How does a binder grip a helical surface where charged and oily groups lie side by side? The site considered here, on an HPt domain-containing protein from Sulfurimonas, mixes lysines, arginines and a histidine with a few acids and nonpolar patches. Covering a nonpolar patch is usually rewarding, but covering a charge strips away water that something must replace.

The target sequence, which may be one domain of the protein: MLNKVEIDDTISKEDNIASILELAKSVCDNVFRDKETSFRIPYIYDYSIPANELGLDKKLIIQLIEDYISQIFKTYNMFHDSLENISKTIGSEKELKKLELKNLAHKNLGVARNLRIEDAQVLLTDLMNKHDDLEHLKRCIEALMACAFKLNPSYAYDVLKLKKVKDSL

The starting binder, a nanobody: QVQLVESGGGLVQSGDSLRLSCTASGRISGFIMIGWYRQAPGKRRELVADIFLDGEKYYADSVKGRFTISRDNTKDTVYLQMNSLKPEDTAVYYCNAMGLNGSTEYWGKGTQVTVSS

Co-folded model of the target and the binder:
């Protein structure tokens, strides 16, 4: 969903961010509407929680969140390709493809847990475990990008714009 | 520059135990996760066990109940206790760590574990 958003060069950066942010909120709210979670819906990330629990200043937490956003947007194609490989594969090799998705999701889950990003943890846990429901996992990948955008919309917009330029080359 | 050094591999018989150690040249509290992968000849490298910064642990289904991961922050060392070893556990075992940025990975050179029947 966010990966397909057209950036409108005729309006301001701020107006583009606002439009994409509203889409991101809708994507996240729809995925979590019926899920049992430990967090309130809509989820609002609190930078002070990991700062206090990790003993790091907020400036470093902000930088780590920026790195996380960049990693999620970079990894989107890898998740998407992994799901395609599972759907195309038959027989015993399908389990090897599921293992590849599990390993990719596990690495990203470690980052999300470290930074206390609770909505991303739920999505990544599903990506690790619910390999028989590929339509649900497709929704999880879209929500993962949307949740990442919400963490820092200005930074996420710059990452998304760069990614779209790189993908068009 | 972080270096990871594995030790404790060897040749054992089915049913035996081994303990692997991974010692980091820096503080292991600087990793968001650290753990073990293994690769048998002709196979893909697979995650065996990880320990997250918050102490949460992960185990592959094939080793759950037999392997235990632990860490000692004072020695900057992570351990993999491997009990009830099987021939299918034969592999090179690699220590792996993920940096705080979530994208920088560090790998050890590996230690061979061979389990004979």
């Amino acid at each position: 969903m966010l990966n397909k958003v057209e950036i409108d060069d005729t309006i301001s950066k701020e107006d583009n961010i606002a439009s994409i942010l509203e889409l991101a909120k809708s994507v996240c709210d729809n995925v979590f509407r019926d899920k049992e979670t430990s967090f309130r819906i809509p989820y609002i990330y609190d930078y002070s929680i990991p700062a206090n629990e990790l003993g790091l200043d907020k400036k470093l937490i902000i930088q780590l969140i920026e790195d996380y956003i960049s990693q999620i947007f970079k990894t989107y194609n890898m998740f998407h390709d992994s799901l395609e490989n599972i759907s195309k594969t038959i027989g015993s090799e399908k389990e090897l493809k599921k293992l590849e998705l599990k390993n990719l999701a596990h690495k990203n889950l470690g980052v999300a847990r470290n930074l206390r990003i609770e909505d991303a943890q739920v999505l990544l846990t599903d990506l690790m475990n619910k390999h028989d429901d590929l339509e649900h996992l497709k929704r999880c990948i879209e929500a993962l990008m949307a949740c990442a955008f919400k963490l820092n919309p200005s930074y996420a917009y710059d990452v998304l714009k760069l990614k779209k330029v790189k993908d068009s080359l | 520059q972080v270096q990871l050094v594995e030790s404790g591999g060897g040749l054992v018989q089915s049913g035996d135990s081994l303990r692997l150690s991974c010692t980091a040249s820096g503080r292991i509290s600087g990793f968001i996760m650290i753990g073990w992968y293994r690769q048998a000849p002709g196979k893909r490298r697979e995650l065996v066990a990880d320990i997250f910064l918050d102490g949460e642990k992960y185990y592959a289904d094939s080793v759950k109940g037999r392997f235990t991961i632990s860490r000692d922050n004072t020695k900057d060392t992570v351990y993999l206790q491997m009990n009830s070893l099987k021939p299918e556990d034969t592999a090179v075992y690699y220590c792996n760590a993920m940096g705080l940025n979530g994208s920088t990975e560090y790998w050890g050179k590996g230690t061979q574990v061979t389990v004979s029947s």

Residues are numbered sequentially along each chain, not by an antibody scheme. Every structure and every effect on binding described here is predicted by computation, not measured. Each design is compared with its parent, the best design so far.

What happens when Asp54Phe puts an aromatic ring in place of an acid in the binder's CDR2 loop? The mutation is computed to be unfavorable, and the parent stays. Asp54 forms a salt bridge with the target's Arg113, which phenylalanine cannot do. That loss is a plausible cause, although the mutant cannot be placed reliably on the target.

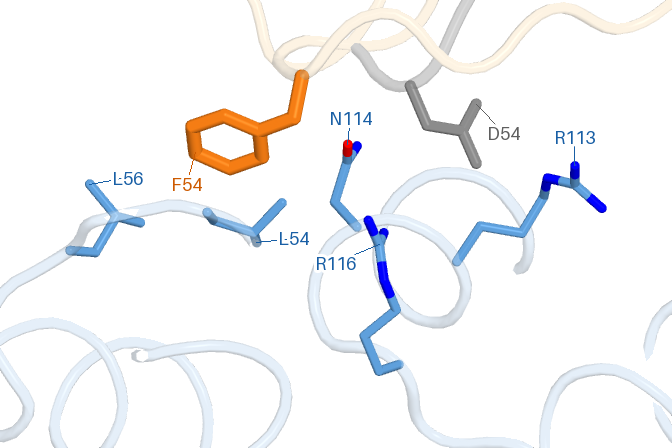
Asp54Phe, with the old side chain in gray, the new one in orange, and target residues including Arg113 and Arg116 in blue. Throughout, dashed lines are the polar contacts of just the one model drawn; the text goes by what most predictions agree on, which may be fewer bonds.

How does Asp50Asn, which turns another CDR2 acid into an amide, fare? It is computed to be unfavorable and is dropped. Asp50 lies against the target's His106 and hydrogen-bonds to it. Asparagine has nearly the same shape, so the charge may matter, but the new binding geometry is too uncertain to confirm this.

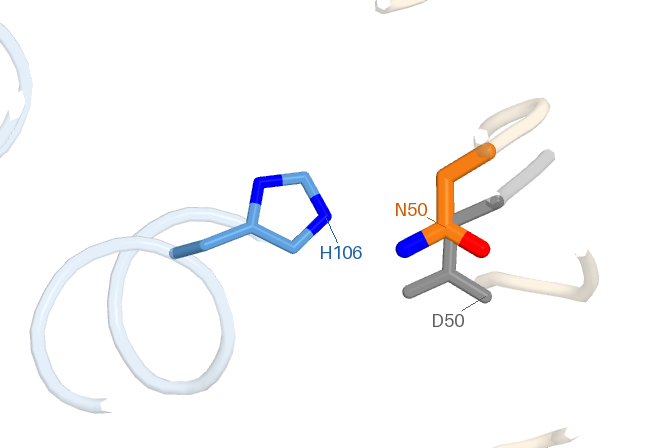
Asp50Asn beside the target's His106.

What does Leu53Arg, adding a positive charge to CDR2, do? The change is computed to be favorable, and this design becomes the parent. Leucine and arginine alike only graze the target's Leu54 and Asn114, so the contacts do not explain the gain.

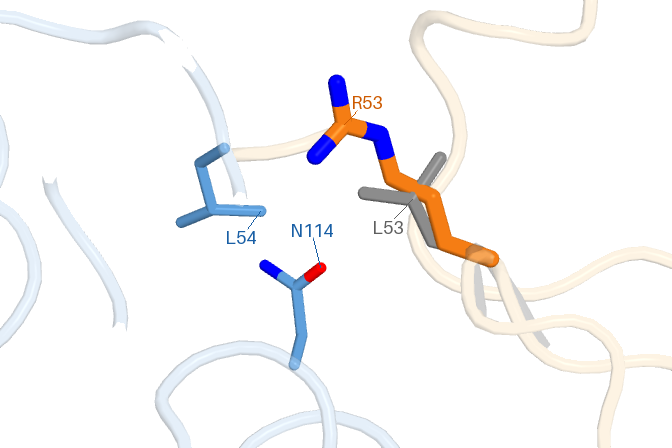
Leu53Arg with the target's Leu54 and Asn114.

Does it matter if Ile32Leu moves a side-chain branch in CDR1? It does: the mutation is computed to be unfavorable, so Ile32 stays. Isoleucine rests on the target's Val111 and Asn114. Leucine keeps both and adds Gly110, while the binder's Met33 gains contact with the target's His106. Touching more residues is evidently no guarantee, and isoleucine's shape may simply fit better.

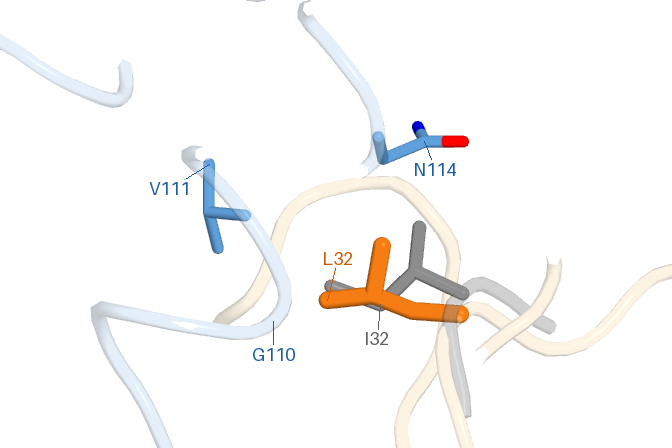
Ile32Leu with Gly110, Val111 and Asn114 of the target.

What if Asp50Ala cuts that CDR2 side chain down to a methyl group? This is computed to be strongly unfavorable, and the parent is kept. No dependable model of the complex emerges, but alanine cannot make aspartate's hydrogen bond to the target's His106. Taken with the asparagine result, this suggests that the carboxylate itself is valuable.

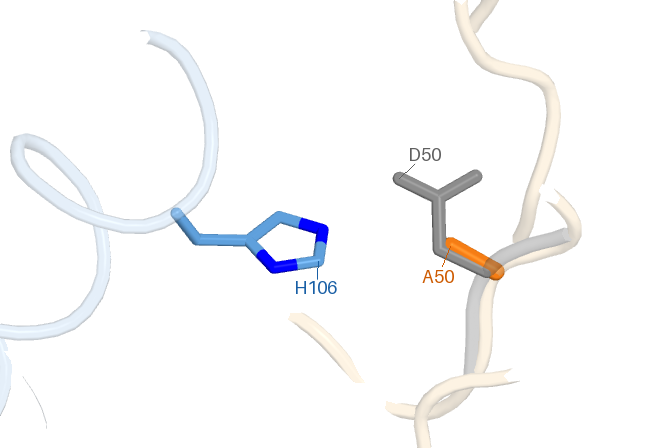
Asp50Ala, laid onto the parent's pose, near the target's His106.

What follows from Asp54Asn, which keeps the size of this CDR2 residue and removes its charge? The design is computed to be strongly unfavorable and is set aside. Its placement on the target is uncertain, but a neutral amide cannot reproduce the salt bridge to the target's Arg113. With bulk hardly changed, lost charge is the likelier explanation.

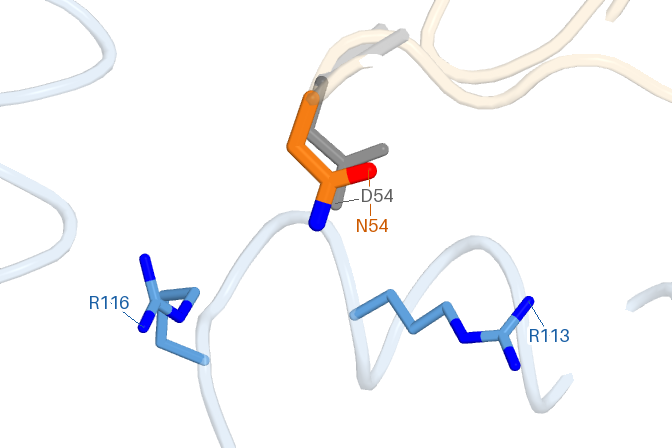
Asp54Asn with the target's Arg113 and Arg116.

How does CDR1 respond to Met33Leu? The mutation is computed to be favorable and is carried forward. In the parent, methionine touches the target's Lys107 and Gly110, whereas leucine sits against His106 and Gly110. Leucine is shorter and less flexible, so it may fill this space while giving up less freedom of motion.

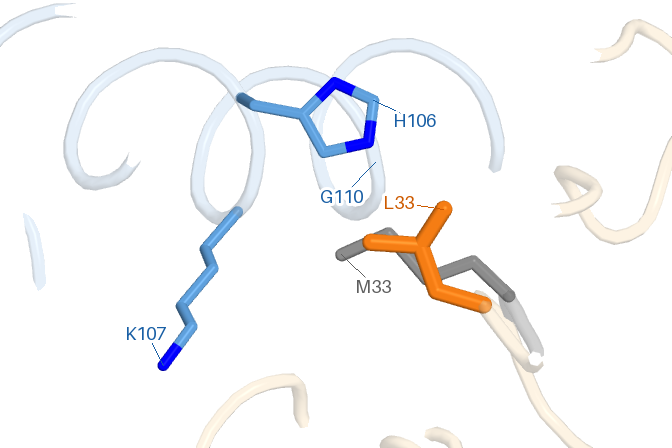
Met33Leu alongside the target's His106, Lys107 and Gly110.

And what of the same exchange in CDR3, Met98Leu? It too is computed to be favorable, giving a parent that carries Met33Leu/Leu53Arg/Met98Leu. Both side chains lie against the target's Lys107, and lysine's long hydrocarbon stem can suit a nonpolar neighbor. The partner is unchanged, so a better fit for leucine is only an inference.

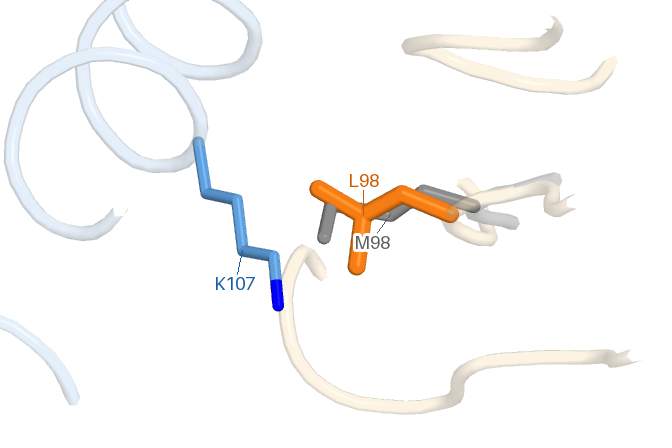
Met98Leu next to the target's Lys107.

In this new background, what does Leu33Met do by restoring the original CDR1 residue? The reversal is computed to be unfavorable, and Leu33 remains. Leucine here contacts the target's Gly110, while methionine meets His106 and Lys107 instead. The binder's Glu46 also gains contact with the target's Leu99, without rescuing the design. The predicted preference for leucine thus holds in both backgrounds.

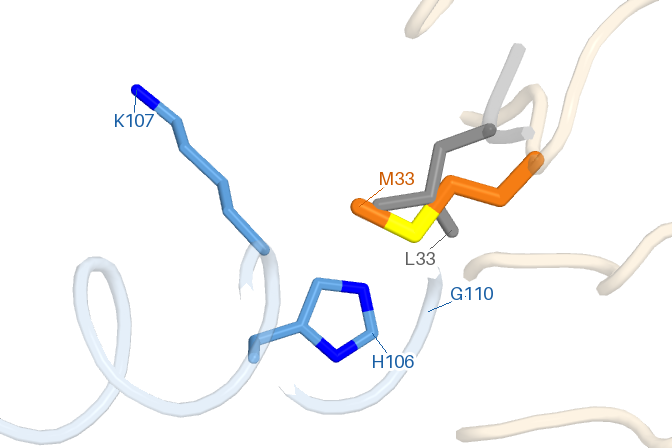
Leu33Met with target residues His106, Lys107 and Gly110.

What comes of Asp54Tyr, which offers CDR2 a ring with a polar tip? It is computed to be strongly unfavorable, so the aspartate stays. In this parent, Asp54 forms salt bridges with both Arg113 and Arg116 of the target. Tyrosine merely leans on the target's Leu54 and Arg116, and a new bridge from the binder's Glu56 to Arg113 apparently cannot compensate. As with phenylalanine and asparagine, the missing charge seems to be the problem.

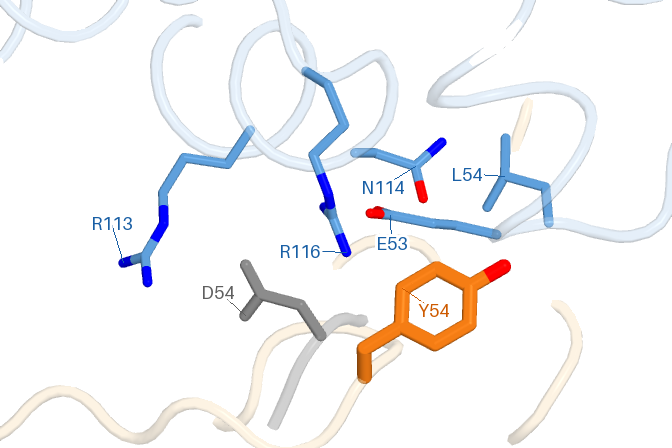
Asp54Tyr among target residues including Leu54, Arg113 and Arg116.

What happens when Asn101Val makes a polar CDR3 position nonpolar? The outcome is computed to be strongly unfavorable, and the mutation is discarded. Asn101 only brushes the target's Leu64 and Asp67, and the mutant has no trustworthy placement, so contacts offer little explanation. Valine might disturb the loop's shape, since it tolerates fewer backbone conformations.

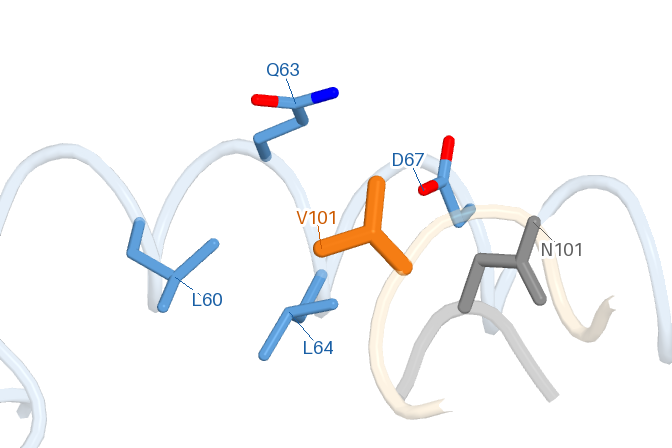
Asn101Val, superimposed on the parent's pose, with the target's Leu60, Gln63, Leu64 and Asp67.

How does an aromatic residue compare with arginine in CDR2, as Arg53Tyr? It is computed to be strongly unfavorable, and Arg53 is retained. Arginine now hydrogen-bonds to the backbone of the target's Leu54 and touches Leu56. Tyrosine instead contacts the target's Leu54 and Asn114 and hydrogen-bonds to Arg116. Since arginine also outperforms leucine, its reach and flexible polar end may suit this spot.

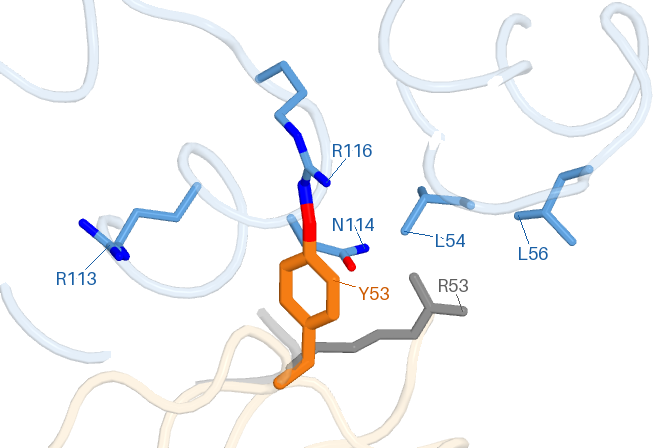
Arg53Tyr with target residues including Leu54, Leu56, Asn114 and Arg116.

What difference does one hydroxyl group make in the CDR2 mutation Phe52Tyr? The addition is computed to be unfavorable, leaving the parent unchanged. Phenylalanine lies across the target's His106, Leu109, Gly110 and Arg113. Tyrosine loses His106 and gains no hydrogen bond to the target, perhaps because the ring shifts to accommodate a hydroxyl that finds no partner.

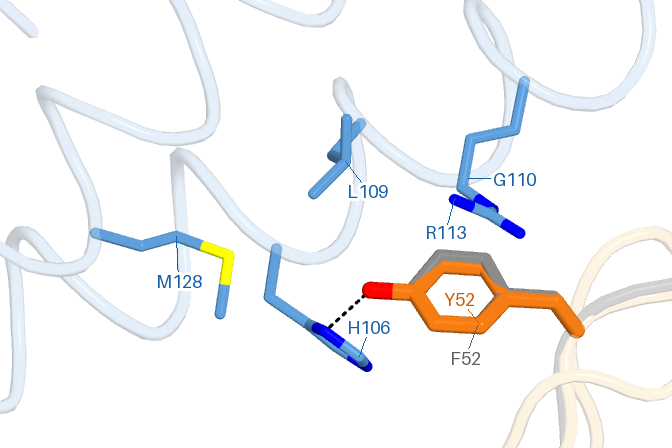
Phe52Tyr with the target's His106, Leu109, Gly110, Arg113 and Met128.

What if Glu105Leu exchanges a CDR3 acid for a hydrocarbon? This design is computed to be strongly unfavorable and goes no further. Glutamate forms a salt bridge with the target's Lys107. Leucine still touches that lysine but cannot balance its charge, which is probably costly with the binder's Leu98 already against it.

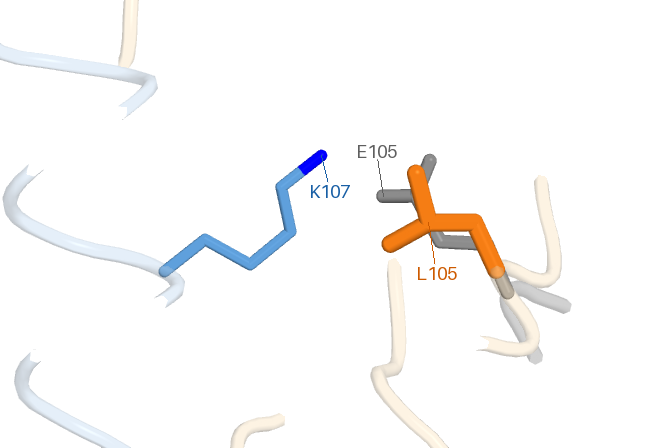
Glu105Leu beside the target's Lys107.

How does a smaller CDR1 side chain fare in Leu33Val? The mutation is computed to be strongly unfavorable, so leucine stays. Valine gives up contact with the target's Gly110 and scarcely reaches His106, although the binder's Glu56 gains a salt bridge to the target's Arg113. Valine may be too short for this space, where methionine may be too long or mobile.

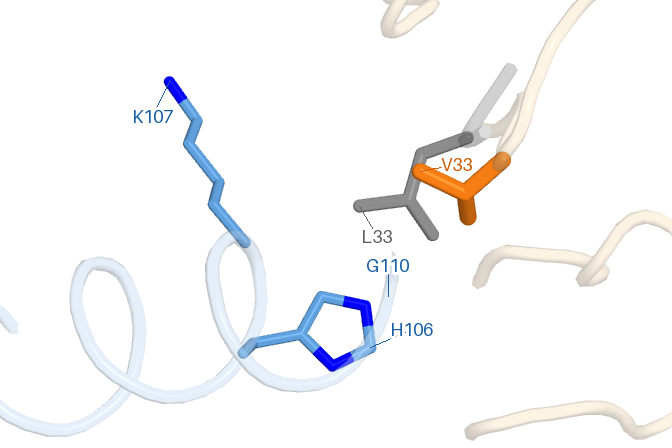
Leu33Val near His106, Lys107 and Gly110 of the target.

What results when Phe52Asp replaces the CDR2 ring with a small acid? The exchange is computed to be favorable, and the design becomes the parent. The ring's packing against the target's His106, Leu109, Gly110 and Arg113 gives way to a salt bridge with Arg113, and the binder's Leu33 loses contact with Gly110. Pairing with the arginine's charge, which neither phenylalanine nor tyrosine achieves through a salt bridge, appears to outweigh the lost packing.

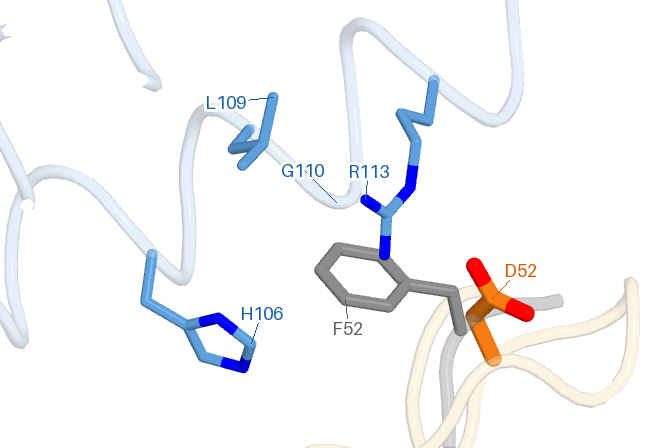
Phe52Asp with the target's His106, Leu109, Gly110 and Arg113.

What does an added acid do in CDR3, as Gly102Glu? It is computed to be strongly unfavorable, and glycine is kept. Gly102 makes only glancing contact with the target's Val111. Glutamate touches and hydrogen-bonds to the target's Gln71, and the binder's Leu33 regains the target's Gly110. These gains do not explain the result; the loop may need glycine's small size or backbone freedom.

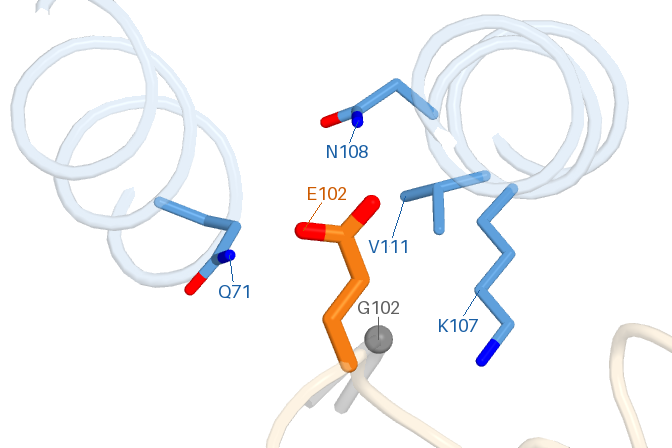
Gly102Glu with the target's Gln71, Lys107, Asn108 and Val111.

The best design overall carries Met33Leu/Phe52Asp/Leu53Arg/Met98Leu. Relative to the start, this combination is computed to be strongly favorable, and its interface is predicted with confidence.

Its sequence: QVQLVESGGGLVQSGDSLRLSCTASGRISGFILIGWYRQAPGKRRELVADIDRDGEKYYADSVKGRFTISRDNTKDTVYLQMNSLKPEDTAVYYCNALGLNGSTEYWGKGTQVTVSS

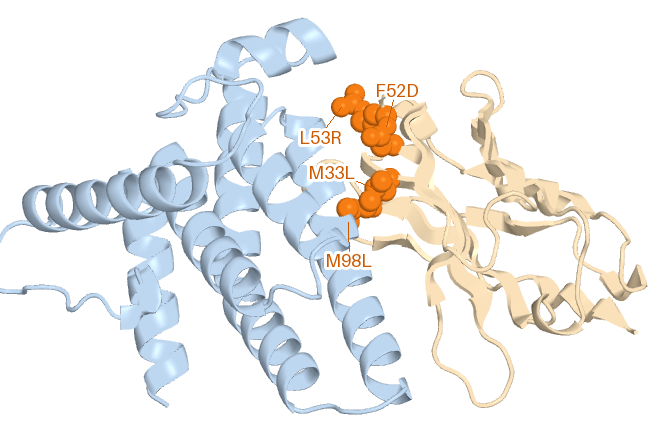
The final complex, with the target in pale blue, the binder in pale orange, and side chains that differ from the start as orange spheres.

The predictions favor a binder that meets this target's basic residues with well-placed acids. In the final model, the binder's Asp52 pairs with the target's Arg113, Asp54 with Arg116, and Glu105 with Lys107, while Asp50 hydrogen-bonds to His106. Around these, the favored binder side chains are isoleucine at 32, against the target's Gly110, Val111 and Asn114; leucine at 33 and 98; and arginine at 53, which ends up hydrogen-bonded to the target's Asn114. The binder's Arg44, Leu47, Glu56, Tyr58 and Leu100 also make contacts, but their importance is untested.

The predictions argue against neutralizing binder positions 50, 54 or 105, shortening position 33 to valine, and placing tyrosine at 52 or 53. They also favor keeping the binder's Asn101 and Gly102 over the replacements tried, however lightly these residues touch the target. Above all, they favor matched charges and closely fitting nonpolar side chains over additional contact for its own sake.